The target was a DNA-binding transcriptional regulator of the DLP12 prophage of Escherichia coli. Its binding site was a largely helical surface with both nonpolar and polar side chains.

Target sequence: MLIVYFYQIVNQSLISRCYNLMLSEPGTKWTANKVARYLYISVSTLHRRLASEGVSFQSILDDVRLNNALSAIQTTVKPISEIARENGYKCPSRFTERFHNRFKITPRELRKASRE

Starting minibinder, 81 residues: MTFKEYSEYVRAYKNGEGDPKEVLKTMLEVFKEKKAEYEKMIAEGGNDKKVIAKYIQSASNVRVNLKQFGYTPEQVEEVLQ

Predicted structure:
Amino acid sequence: MLIVYFYQIVNQSLISRCYNLMLSEPGTKWTANKVARYLYISVSTLHRRLASEGVSFQSILDDVRLNNALSAIQTTVKPISEIARENGYKCPSRFTERFHNRFKITPRELRKASRE
Amino acid sequence: MTFKEYSEYVRAYKNGEGDPKEVLKTMLEVFKEKKAEYEKMIAEGGNDKKVIAKYIQSASNVRVNLKQFGYTPEQVEEVLQ
Repeated sequence: MLIVYFYQIVNQSLISRCYNLMLSEPGTKWTANKVARYLYISVSTLHRRLASEGVSFQSILDDVRLNNALSAIQTTVKPISEIARENGYKCPSRFTERFHNRFKITPRELRKASRE
Repeated sequence: MTFKEYSEYVRAYKNGEGDPKEVLKTMLEVFKEKKAEYEKMIAEGGNDKKVIAKYIQSASNVRVNLKQFGYTPEQVEEVLQ
């Protein structure tokens, strides 16, 4: 099957727009203010609309960071502590905890499993 | 192909080797296989870290590459469901 579903959605959810924006520039230090500015809405509107969908801006930012880290674990040989730091985590043990909570596997376990 | 061989194939693609459409097709096939293995493990009450890792990694490969073809996050999650 060569068919890959190539769809364009005319209207994206606010959550999706936040993800798209932040994933497009993984090296950027994203804040709610910067995201709101790019989306042409106020910070208060951003927080209110995300809350109405059951999420916070911080939870989206955390998920973006963890997905960037997942990609780096797969595609590089960088030490786990370096990947954590690049994704805004000062404490490697907190990074490991958050990663495990999200993916149900630790960064080290993931890297070890990919080598077999 | 083994999962190790698959991982090397993906790494080679990220370094500029291979046809994007063929690579995506392979990624989708591997994802479907690892998703089924993961679901079987969960139904049996298992917690095999290698099964989890292969599922998570194969899903990530699909997610990243669908964006290169212009998929939105919603469309990506529909493919991964």

All structures and binding outcomes described here were predicted by computation, not measured experimentally. The starting binder engaged the target mainly through helix 3, with further contacts from the following loop and helix 4. Each mutant was built on and compared with the current lead, initially the starting design.

The substitution F69R replaced binder Phe69, a helix 3 residue with no consistent target contact. The predicted interface was plausibly as stable as before, and the change was not kept. In a shifted pose, Arg69 only grazed target Ser16, while contacts elsewhere were both gained and lost. Neither side chain appeared to contribute much.

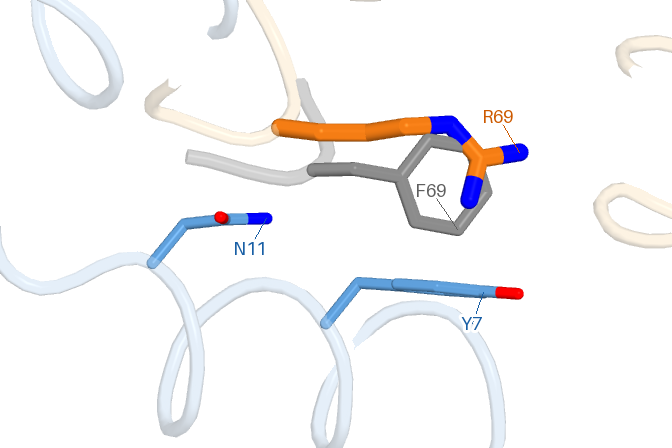
F69R near target Tyr7 and Asn11, with the old binder overlaid on the new pose, the old side chain gray, the new one orange and target residues blue. The close-ups each come from a single predicted structure, whose polar contacts are dashed; a bond that most other predictions lack is treated as absent in the text.

F69L placed an aliphatic side chain at the same unengaged position. The modeled complex suggested essentially unchanged binding, and the starting design stood. The pose again moved, leaving Leu69 just brushing target Ser16. Aromatic, charged and aliphatic residues were probably interchangeable because the position was peripheral.

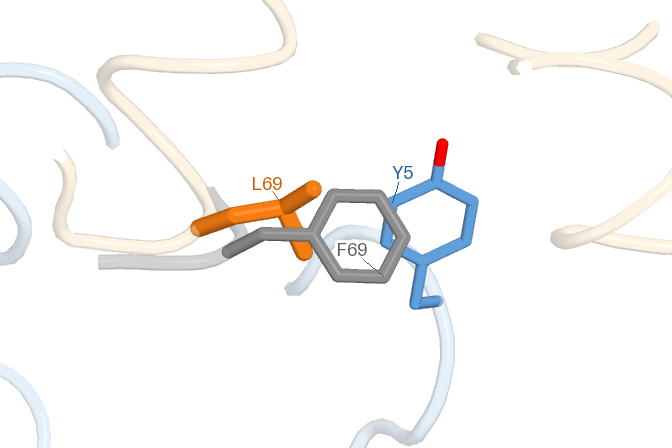
F69L near target Tyr5, with the old binder overlaid on the new pose.

In helix 4, Q75K replaced a glutamine that lightly touched target Gln8. According to the prediction, the binder was no better or worse at holding the target, so Gln75 stayed. Lys75 made no persistent contact, and its charge apparently found no partner.

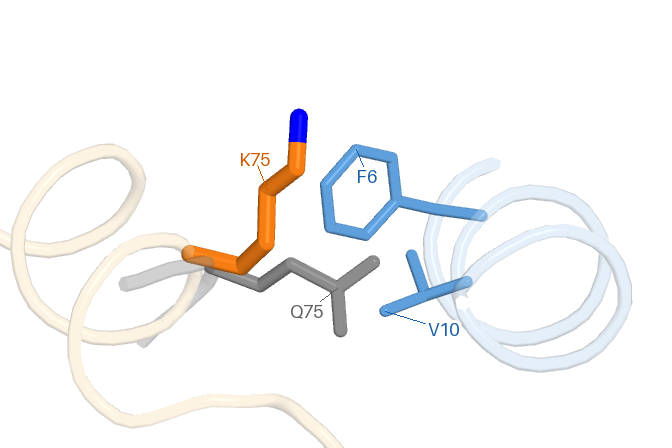
Q75K near target Phe6 and Val10, with the old binder overlaid on the new pose.

P73L removed the helix 4 proline that rested against target Ser16. The target was expected to be bound about as well as by the current lead, which was retained. The binder shifted and Leu73 met target Tyr7 instead, suggesting an exchange of comparable contacts.

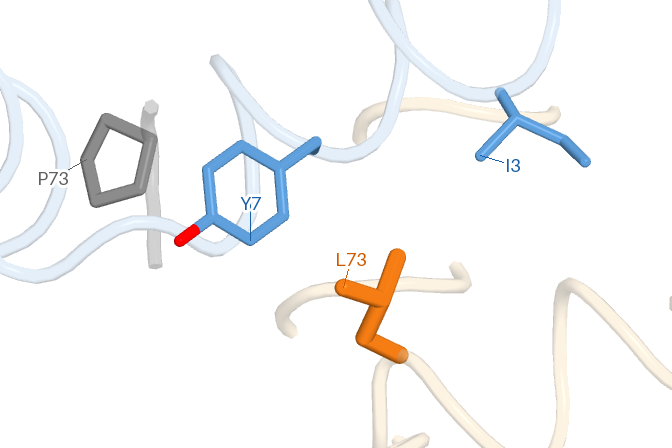
P73L near target Ile3 and Tyr7, with the old binder overlaid on the new pose.

Q57I and K67M were introduced together in helix 3, where Gln57 had packed against target Gln74 and Leu110 and Lys67 had scarcely reached target Leu23. Predicted affinity rose far above that of the starting design, and this mutant became the current lead. In a shifted pose, Ile57 kept both partners and added target Ser114, while Met67 lay against target Tyr19. Binder helix 1 also engaged, with Phe3 on target Ser114 and Ser7 hydrogen-bonded to target Gln74. Nonpolar side chains plausibly suited the leucine and aromatic ring better, although neither substitution could be credited alone.

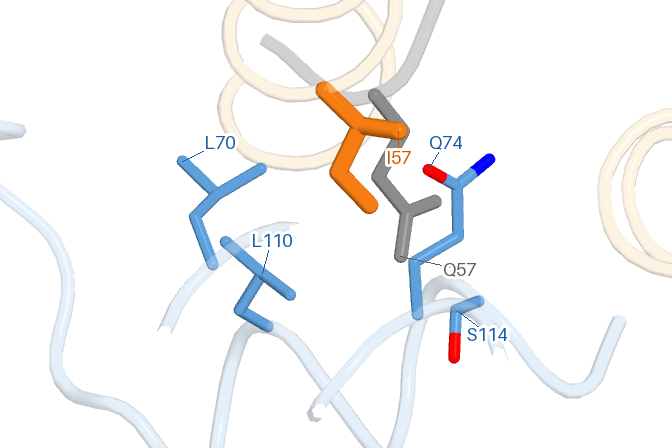
Q57I with target Leu70, Gln74, Leu110 and Ser114.

The next mutant combined I57T and Q68N in helix 3. Ile57 had contacted target Gln74, Leu110 and Ser114, and Gln68 had skimmed target Asn20, Leu23 and Ser24. The modeled interface was plausibly less stable, and the pair was dropped. Thr57 hydrogen-bonded to Gln74 but lost the other two partners, and Asn68 had no lasting contact. The pose shifted, and binder Phe3 and Ser7 disengaged. Either shortened side chain may have weakened the packing.

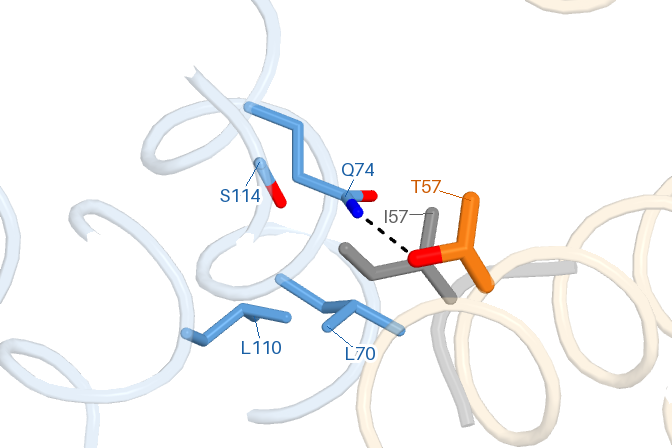
I57T with target Leu70, Gln74, Leu110 and Ser114.

F3T in helix 1 was paired with A53Y in helix 3. Phe3 had rested on target Ser114, while Ala53 lay just within reach of target Ile105, Glu109, Leu110 and Ala113. Modeling suggested much looser binding, and neither change was kept. No reliable pose emerged from which to read contacts. Tyrosine may have overfilled the space around Ala53, but the loss of Phe3 could also have contributed.

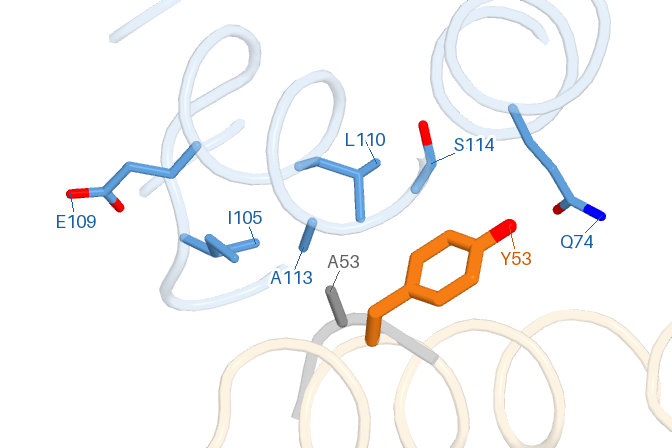
A53Y with target Gln74, Ile105, Glu109, Leu110, Ala113 and Ser114.

M67R put a charged residue in place of the helix 3 methionine lying on target Tyr19. The prediction made this binder worse at holding the target, and Met67 was retained. Arg67 still met Tyr19, but the pose moved and binder Phe3 and Ser7 lost their contacts, although binder Lys49 gained a salt bridge to target Glu109. As with the earlier replacement of lysine, the result suggested a preference for an uncharged side chain here.

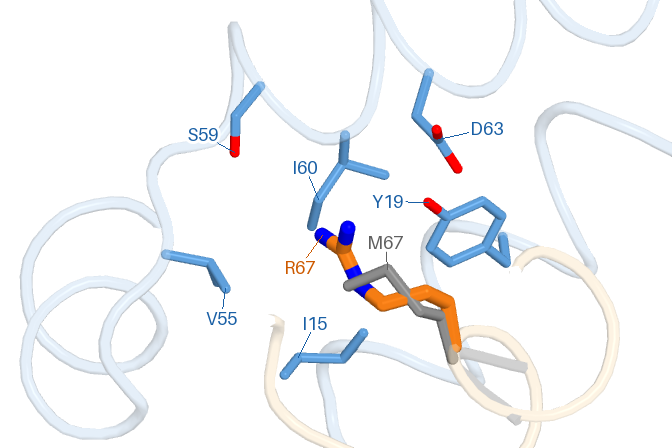
M67R near target Ile15, Tyr19, Val55 and Asp63, with the old binder overlaid on the new pose.

F3N changed only the helix 1 phenylalanine that contacted target Ser114. The target was expected to be bound less well than by the current lead, and the mutant was set aside. Asn3 merely brushed target Glu116, and binder Ser7 no longer packed against target Gln74. The large ring may have helped seat helix 1 in this design.

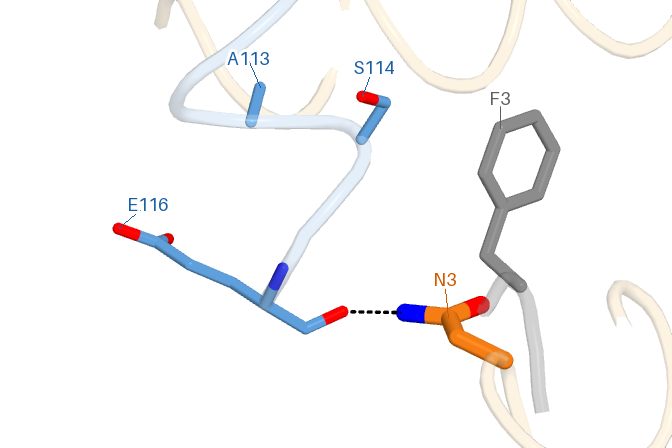
F3N with target Ala113, Ser114 and Glu116.

I56F enlarged a helix 3 residue that sat against target Phe103. The mutant's computed affinity probably sank below that of the current lead, so Ile56 stayed. Phe56 retained Phe103 and added target Lys104, so the contacts did not explain the decline. A rigid ring may simply have fitted less comfortably.

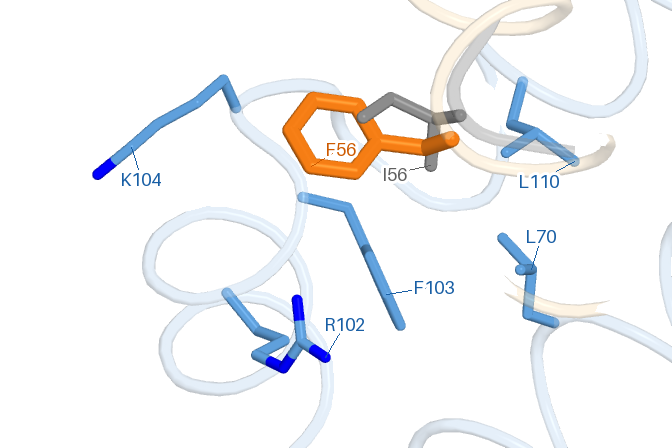
I56F with target Leu70, Arg102, Phe103, Lys104 and Leu110.

V10N in helix 1 was combined with A53F in helix 3. Val10 had lightly touched target Gln74 and Thr75, as Ala53 had target Ile105, Glu109, Leu110 and Ala113. The interface was predicted to be far less stable, and both were discarded. The binder could not be placed with confidence. Crowding by an aromatic ring at position 53 was again plausible, but could not be separated from the effect of a polar residue at position 10.

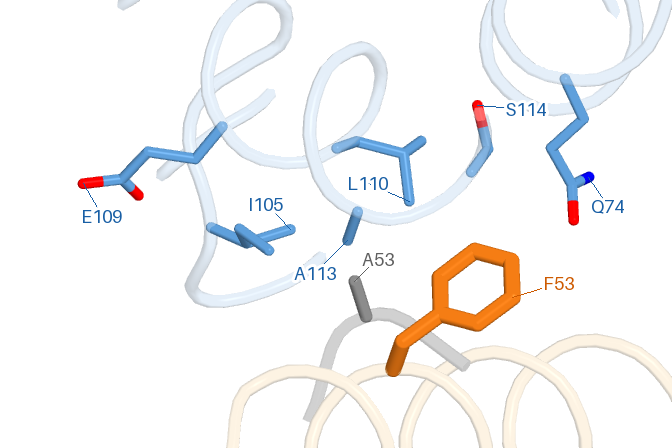
A53F with target Gln74, Ile105, Glu109, Leu110, Ala113 and Ser114.

I56Q exchanged the binder isoleucine on target Phe103 for a flexible polar residue. The modeled complex suggested no appreciable change in binding, and the current lead stood. Gln56 still packed against Phe103 and hydrogen-bonded to its backbone. Gains at binder Lys49 and Gln68 may have offset losses along helix 1. The position seemed to accept polarity more readily than aromatic bulk.

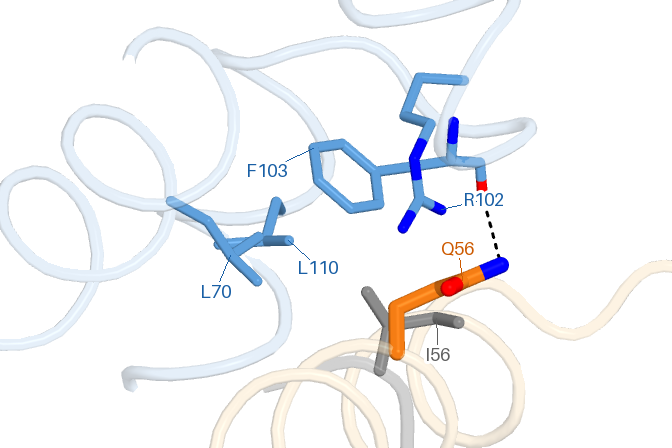
I56Q with target Leu70, Arg102, Phe103 and Leu110.

R63H replaced a helix 3 arginine that lay close to the like charge of target Arg102. According to the prediction, the binder became far better at holding the target, and this mutant took over as the current lead. Binder His63 packed against and hydrogen-bonded to target Asp63. Binder Val64 gained contact with target Asn67, and binder Gln68 with target Asn20, although some packing by binder Phe3, Ser7 and Lys49 was lost. Histidine probably relieved the repulsion while supplying a compact hydrogen-bonding group.

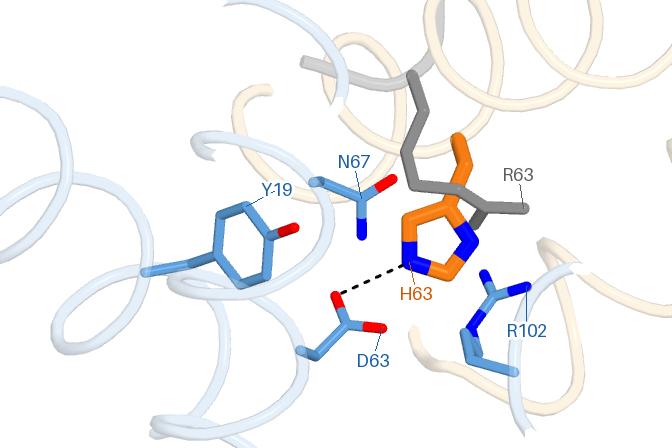
R63H with target Tyr19, Asp63, Asn67 and Arg102.

L28P in helix 2 accompanied A53L in helix 3. Both original residues had made only marginal contacts, Leu28 with target Met1 and Ala53 with target Leu110 and Ala113. The target was expected to be bound far worse, and the pair was rejected. Pro28 had no regular target partner, and Leu53 pressed on Ala113 in a shifted pose. Binder Ser7 lost its hydrogen bond and Lys50 its packing, despite new contacts at binder Tyr38 and Lys49. Proline may have disrupted helix 2, leucine may have displaced helix 3, or both.

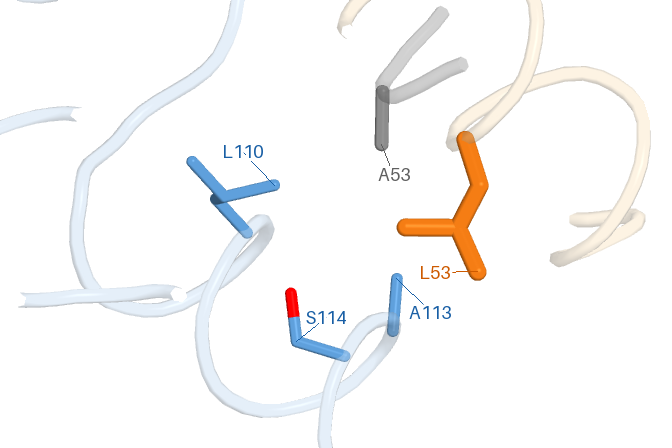
A53L with target Leu110, Ala113 and Ser114.

H63L substituted a nonpolar residue for the binder histidine bonded to target Asp63. Predicted affinity fell far below that of the current lead, and His63 was kept. No dependable pose was obtained. Leucine, like histidine, would avoid repelling target Arg102, so the result implied that this position also needed a polar partner for the aspartate.

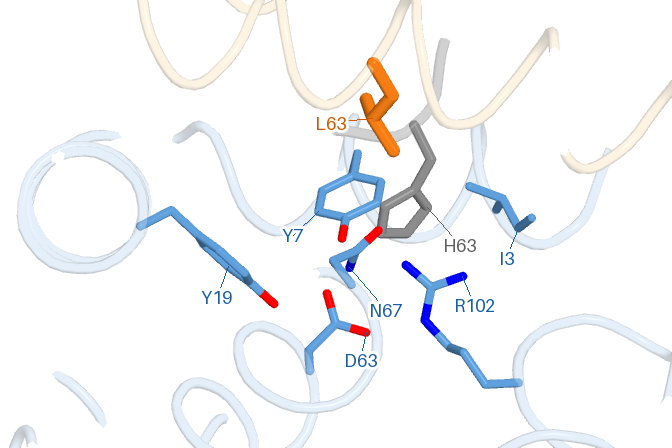
H63L with target Ile3, Tyr7, Tyr19, Asp63, Asn67 and Arg102.

K49L removed a helix 3 lysine that formed a salt bridge with target Glu109. The modeled interface was plausibly more stable, and the mutant became the current lead. Leu49 packed against Glu109, while binder Ser60 lost its packing with target Leu70. The contacts alone did not account for the gain. An exposed salt bridge often contributes little, and leucine may have offered useful packing while favoring the helix.

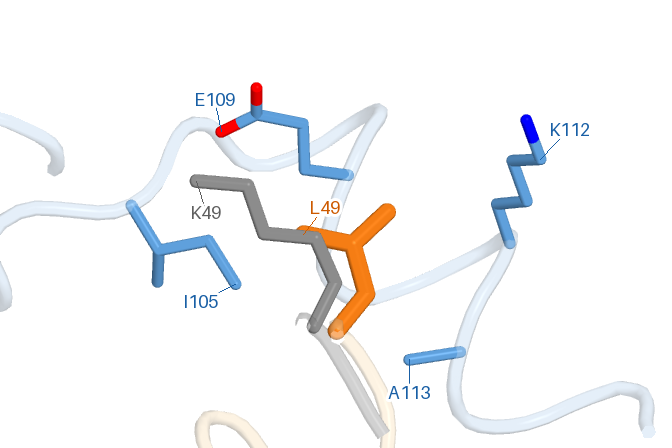
K49L with target Ile105, Glu109, Lys112 and Ala113.

K50L made the same exchange at the adjacent lysine, which held target Glu116 through packing, a salt bridge and a hydrogen bond to its backbone. The modeled complex suggested looser binding, and Lys50 was retained. Leu50 only grazed target Ala113 and Glu116. Unlike its neighbor, this lysine apparently made polar interactions that leucine could not compensate for.

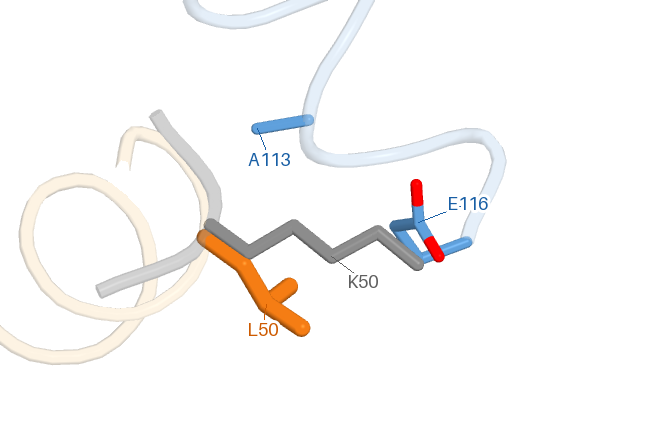
K50L with target Ala113 and Glu116.

The best design overall carried K49L, Q57I, R63H and K67M. It was predicted to bind far better than the starting design, with a confidently modeled interface.

Final sequence: MTFKEYSEYVRAYKNGEGDPKEVLKTMLEVFKEKKAEYEKMIAEGGNDLKVIAKYIISASNVHVNLMQFGYTPEQVEEVLQ

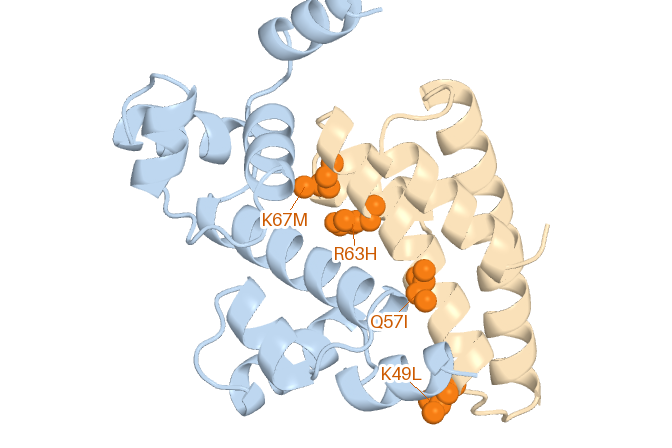
The whole final complex, with the target pale blue, the binder pale orange and side chains that differ from the start as orange spheres.

Taken together, the predictions favored an interface carried by binder helix 3, with nonpolar packing interspersed with specific polar contacts. The preferred nonpolar residues were Leu49 against target Glu109, Ile57 against target Gln74 and Leu110, and Met67 against target Tyr19. Binder Ile56 covered target Leu70, Phe103 and Ile105, though glutamine had been tolerated there. The preferred polar residues were His63, bonded to target Asp63, and Lys50, paired with target Glu116. Supporting hydrogen bonds joined binder Ser7, Ser60 and Gln68 to target Gln74, Asn67 and Asn20, respectively.

The predictions disfavored arginine at binder positions 63 and 67, leucine at 50 and 63, phenylalanine at 56 and asparagine at 3. They also pointed toward keeping position 53 small and not shortening 57 and 68 together, although that evidence came only from double mutants. The substitutions tried at binder positions 69, 73 and 75 made little predicted difference.